Student: What surface does this nanobody cover on its target, Immunity protein 7 of a polymorphic toxin system from Eubacteriales?

The target: MVELHGWLSVSATYKDEDSLADFDPDKVLQTVKEIISASGYKIRLKYQNGSAFIDTLICSNHHTKEVDDIIGLYRRISEVATGSYGMIFIRDDEDAEHSNEFQVYVFKKGKCTMKTDTEFSPCIPKIEDAVC

The starting binder: EVQLVESGGGLVQPGGSLRLSCAASGSAFDFLDLAWYRQAPGKGRELVAGIYSDGSADYADSVKGRFTISRDNAKNTLYLQMNSLRPEDTAVYYCAFLLLRLGSSSELHYWGQGTLVTVSS

Tutor: A mostly helical face, with hydrophobic residues such as I35, L73 and V80 among charged ones such as E34, D69 and R76. The binder meets it with CDR1 and CDR3. Numbering is sequential along each chain, not an antibody scheme. All structures and outcomes here are model predictions, untested by experiment.

Student: Take the binder mutant S27R+L32A, in CDR1. S27 touches target K27 and hydrogen-bonds through backbone to target T31 and E34; L32 rests against target I35 and R76.

Tutor: It is predicted to be very harmful, with no reliable bound structure. Arginine may crowd a tight site, or alanine may leave I35 uncovered.

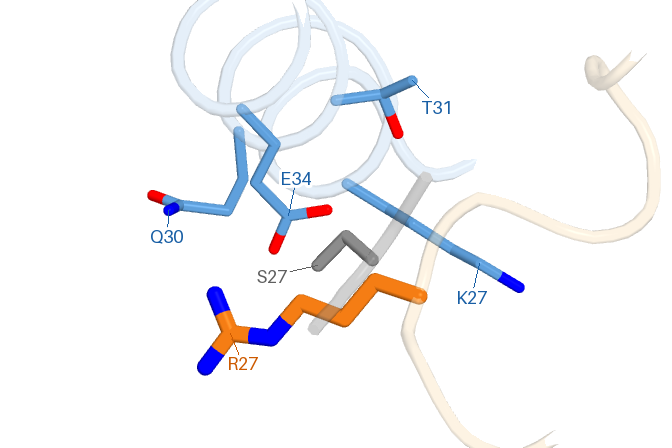
S27R beside target K27, Q30, T31 and E34, with the old side chain gray, the new orange and target residues blue. Here and below, any dashes link polar atoms that lie close in one sampled model; the text counts only contacts that most of the models share.

Student: And F31V+L100G+E107D? F31 lies against target K27, V28, T31 and V80, with a backbone bond to R76. In CDR3, L100 covers target G72 and L73, and E107 makes a backbone bond to target K65.

Tutor: Predicted binding diminishes sharply, and the placement is uncertain. Shrinking two hydrophobic side chains is a plausible cause, though no mutation is isolated.

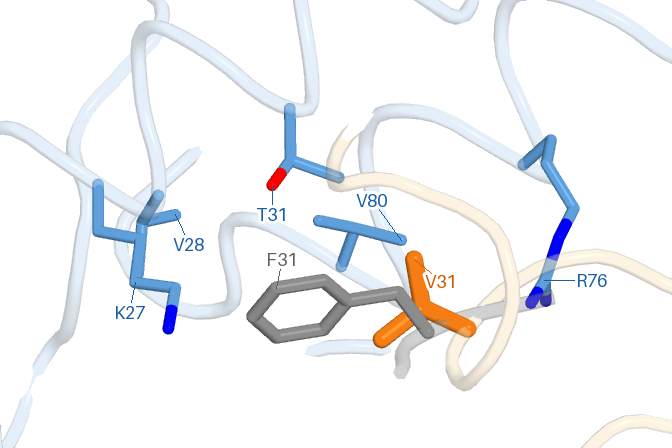
F31V with target K27, V28, T31, R76 and V80.

Student: What about R101P in CDR3? The arginine forms a salt bridge with target E79 and sits near target R76.

Tutor: This is predicted to be helpful, and becomes the incumbent. Proline nestles against R76, and binder V2 and A28 gain contact with target E34, although L32 loses R76. Removing repulsion, and perhaps stiffening the loop, seems to outweigh the salt bridge.

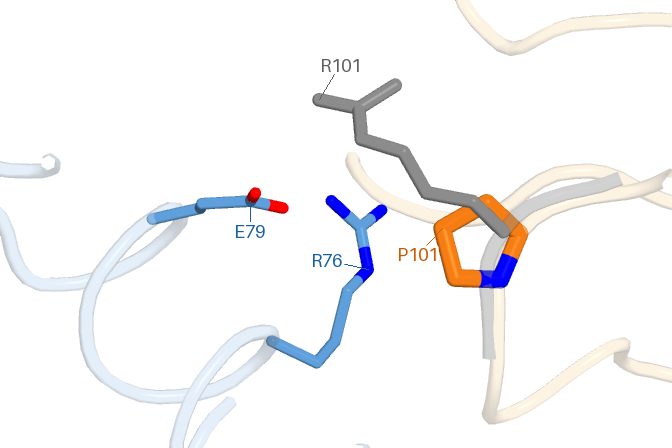
R101P with target R76 and E79.

Student: On that incumbent, S27M? The serine now touches target Q30 as well as K27, keeping its backbone bonds.

Tutor: It is predicted to diminish binding greatly, leaving no dependable arrangement. A long side chain probably doesn't fit where CDR1 runs so close to the helix.

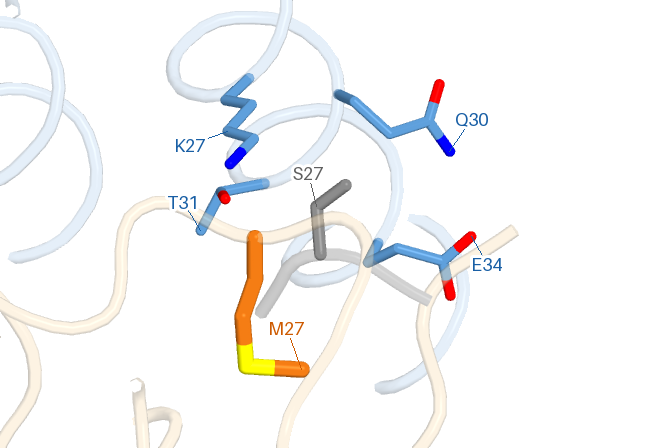
S27M with target K27, Q30, T31 and E34.

Student: How about F31Y+L100I, at the ring over target K27, V28, T31 and V80 and the leucine over target G72 and L73?

Tutor: The pair is predicted to boost binding and is carried forward. Both retain those partners, though Y31 drops the backbone bond to target R76. That arginine gains contact with binder L32, a salt bridge with D33 and a backbone bond with L98. Its fuller engagement may explain the gain, but neither mutation can take sole credit.

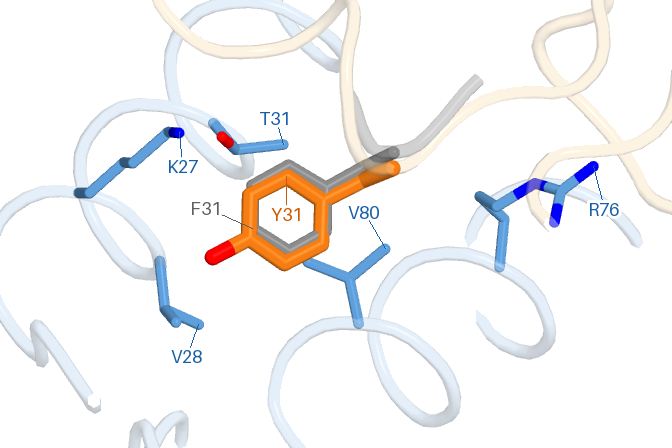
F31Y with target K27, V28, T31, R76 and V80.

Student: Consider S53K+I100L+S105K. S53, in CDR2, has no lasting contact; I100 covers target G72 and L73; S105 touches target D68.

Tutor: Together they are predicted to be helpful, giving a new incumbent. The restored L100 keeps its partners, and both it and L99 form backbone bonds to target R76. K105 lies against D68, a suitable charge match, though no salt bridge appears. K53 approaches the like-charged R76, so it may simply be tolerated.

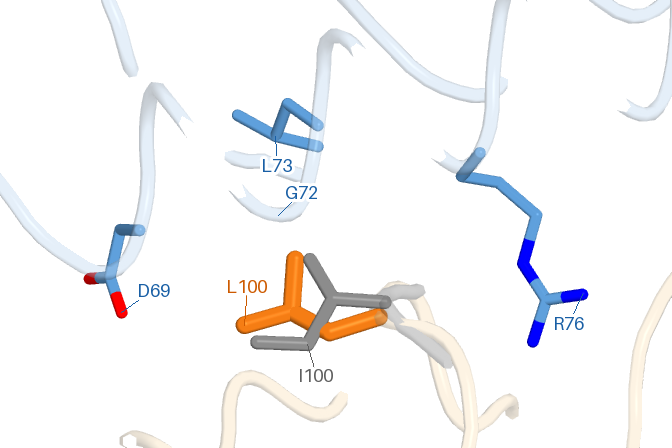
I100L with target D69, G72, L73 and R76.

Student: What of G26Y+S106A? G26 grazes target E34, and S106 hydrogen-bonds to target D69.

Tutor: The predicted harm is large, and no trustworthy complex emerges. Alanine lacks the hydroxyl for that bond, while tyrosine could crowd CDR1; either might be responsible.

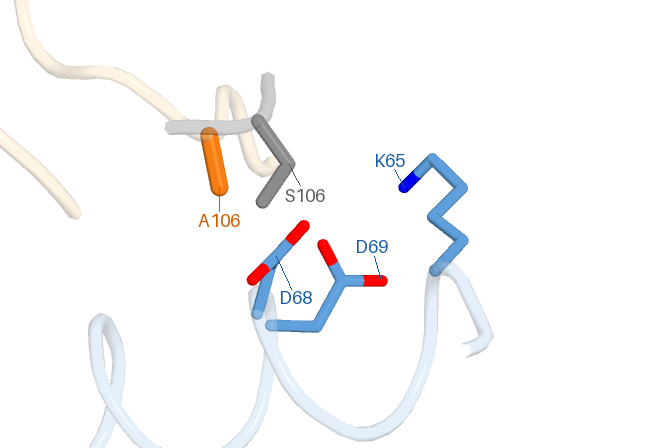
S106A, laid onto the earlier design's pose, with target K65, D68 and D69.

Student: And P101S+S104G? P101 now lies against target G72, R75, R76 and E79, while S104 brushes target G72 and R75.

Tutor: Binding is predicted to diminish steeply. S101 touches target D68 instead, and G104 makes no lasting contact. Binder L98 loses its bond to R76, K105 leaves D68, and L108 leaves target D69. A more flexible CDR3 probably settles differently.

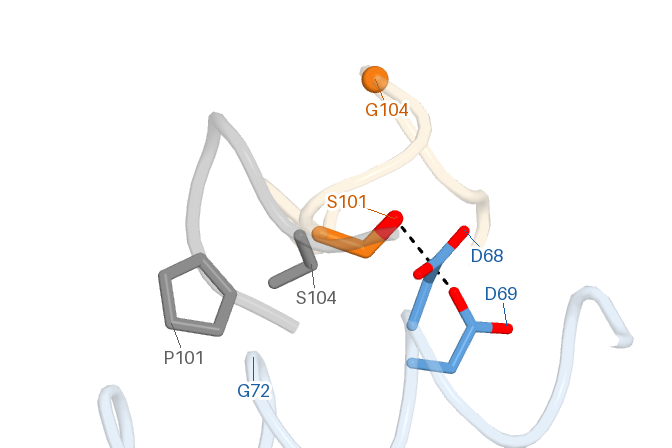
P101S and S104G with target D68, D69 and G72, the old binder laid onto the new pose.

Student: Then Y31V+P101R, replacing the ring over target K27, V28, T31 and V80 and that same proline?

Tutor: It is predicted to be strongly harmful. Of that patch, valine reaches only V80. R101 regains the salt bridge to target E79, but binder D33 loses its own to target R76. Valine looks too small, and arginine has already fared worse than proline here.

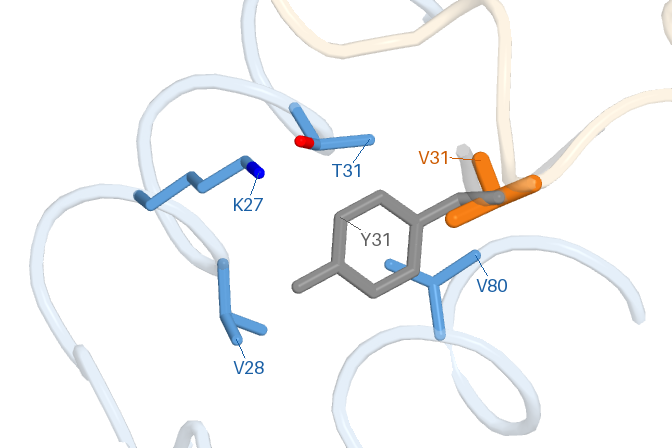
Y31V with target K27, V28, T31 and V80.

Student: What does L99P do? This CDR3 leucine touches target A38 and S39, with a backbone bond to target R76.

Tutor: It is predicted to diminish binding severely. Proline keeps A38 and the bond but misses S39, and binder L32 and D33 lose hold of R76. Its short, rigid ring may distort the loop and disturb neighbouring CDR1.

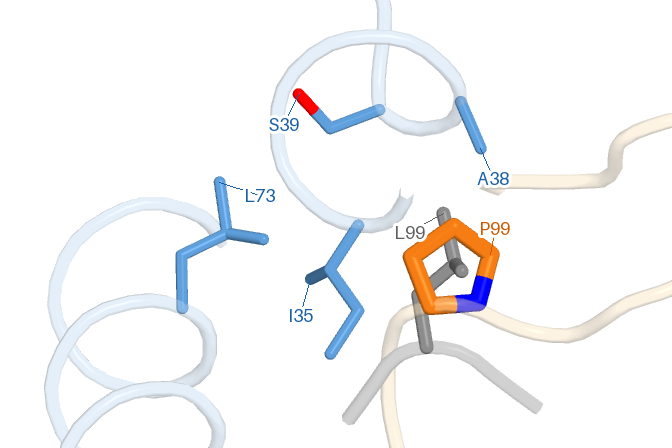
L99P with target I35, A38, S39 and L73.

Student: And L32F, where leucine rests against target I35 and R76?

Tutor: That is predicted to be harmful, though less drastically. Phenylalanine keeps both partners and binder S27 gains hydrogen bonds, but S27 slips off target Q30 and Y31 off target K27 and V28. The extra bulk likely shifts CDR1.

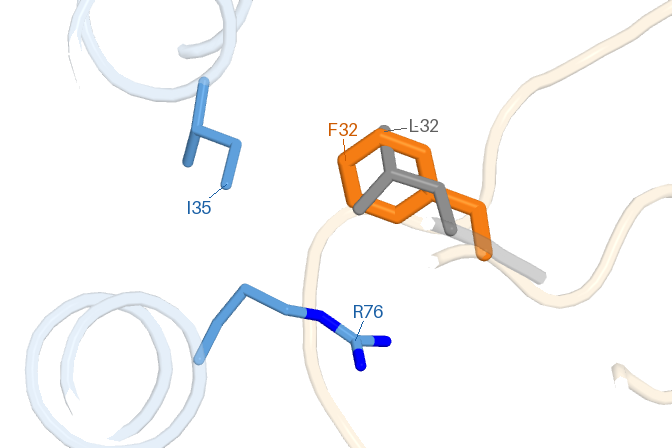
L32F with target I35 and R76.

Student: How does S27T fare, at the serine touching target K27 and Q30 and backbone-bonded to target T31 and E34?

Tutor: It is predicted to be harmless, about level with the incumbent, which stays. Threonine loses Q30 but keeps the rest, adding hydrogen bonds to T31 and E34 for no net gain. Unlike methionine, it is apparently small enough to fit.

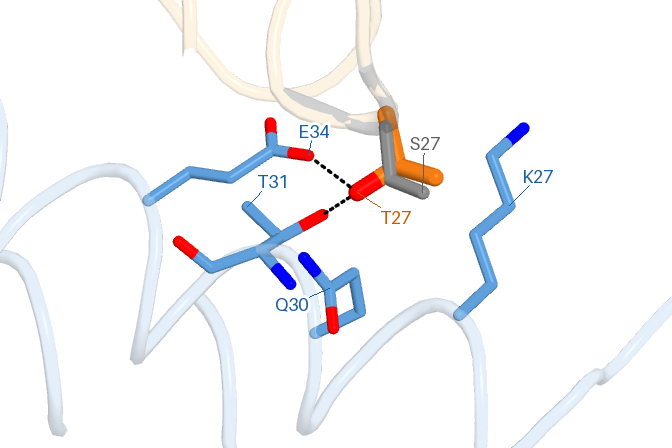
S27T with target K27, Q30, T31 and E34.

Student: What about L34I+G103S+K105D? Binder L34 has no lasting target contact, G103 skims target R75, and K105 lies against target D68.

Tutor: A large drop in binding is predicted. None of the new residues holds a contact, and binder L98 loses its bond to target R76. D68 may repel the aspartate, though the other mutations could also reshape the loops.

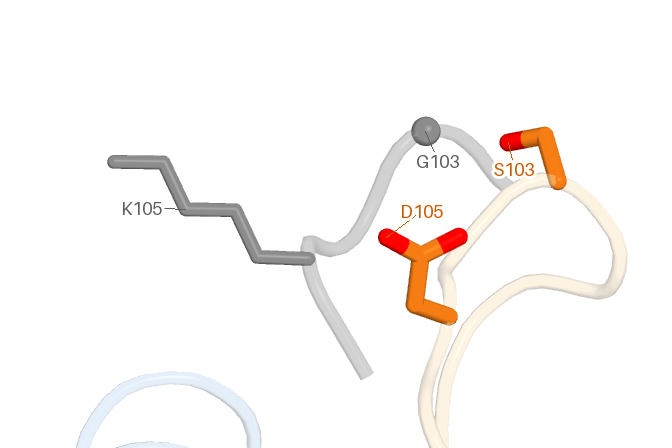
K105D and G103S, with the old binder laid onto the new pose and no target residue close enough to draw.

Student: And L100E+S104L? L100 covers target G72 and L73 and bonds through backbone to R76; S104 only brushes target G72 and R75.

Tutor: This mutant is predicted to be highly harmful. E100 keeps G72 and the bond, but abandons L73 and approaches the target's negative D69, while L104 remains peripheral. Binder L99 and P101 lose R76. Charge on a hydrophobic spot is the likelier culprit.

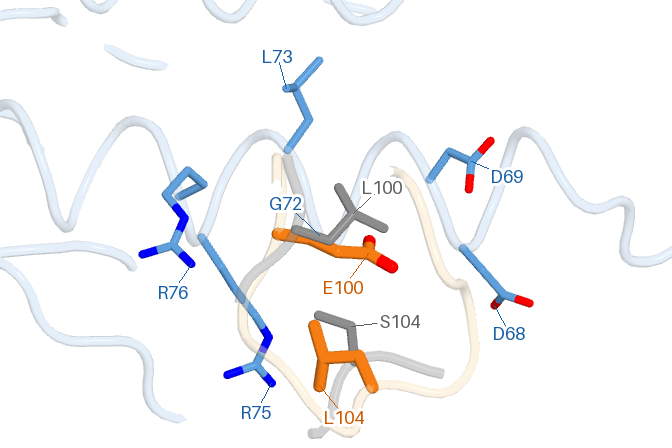
L100E and S104L with target D68, D69, G72, L73, R75 and R76.

Student: What happens with L102F+S104R? Both old residues lightly touch target R75, and S104 also target G72.

Tutor: They are predicted to diminish binding greatly. F102 finds no stable partner, R104 presses against the like-charged R75, and binder L98 and L100 lose their bonds to target R76. Repulsion may displace the loop.

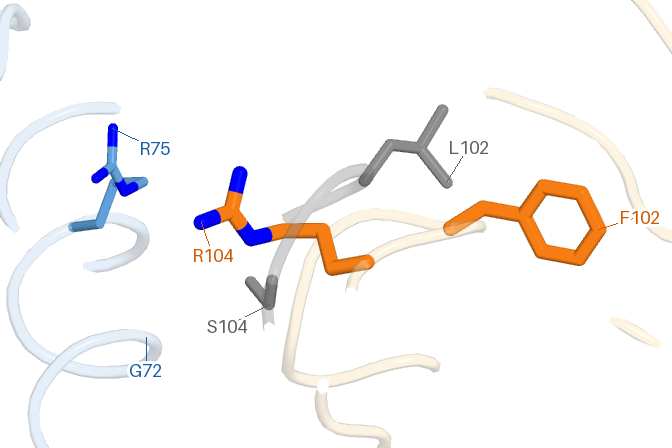
S104R and L102F with target G72 and R75.

Student: Which design is best overall?

Tutor: The one carrying F31Y, S53K, R101P and S105K, with a confidently modelled interface and far better predicted binding than the start: EVQLVESGGGLVQPGGSLRLSCAASGSAFDYLDLAWYRQAPGKGRELVAGIYKDGSADYADSVKGRFTISRDNAKNTLYLQMNSLRPEDTAVYYCAFLLLPLGSKSELHYWGQGTLVTVSS

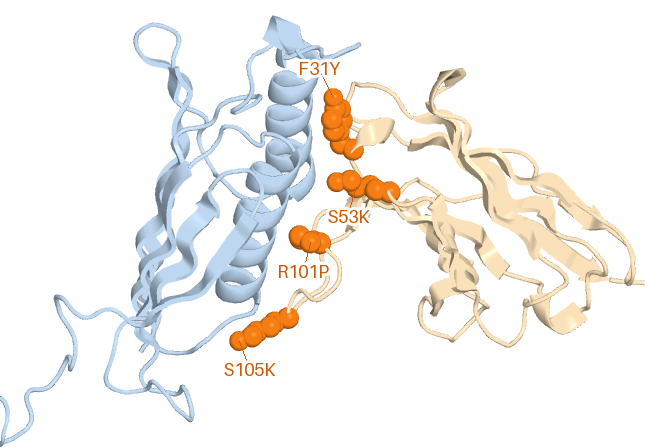
The final complex, with the target pale blue, the binder pale orange and side chains that differ from the start as orange spheres.

Student: So what does this target want?

Tutor: The predictions favor surrounding target R76 with binder D33's salt bridge, backbone bonds from L98, L99 and L100, and proline at 101. They favor an aromatic ring at binder 31 over target V28 and V80, leucine at 32 against target I35, leucine at 99 over target A38 and S39, and leucine or isoleucine at 100 over target L73. Binder 27 suits serine or threonine. The best design also offers K105 and the S106 hydroxyl to target D68 and D69.

They disfavor long side chains at binder 27, extra bulk at 32, proline at 99 and arginine at 101. With less certainty, since those mutations came in groups, avoid shrinking 31 or 100, placing acids near target D68 and D69, or facing target R75 with another arginine.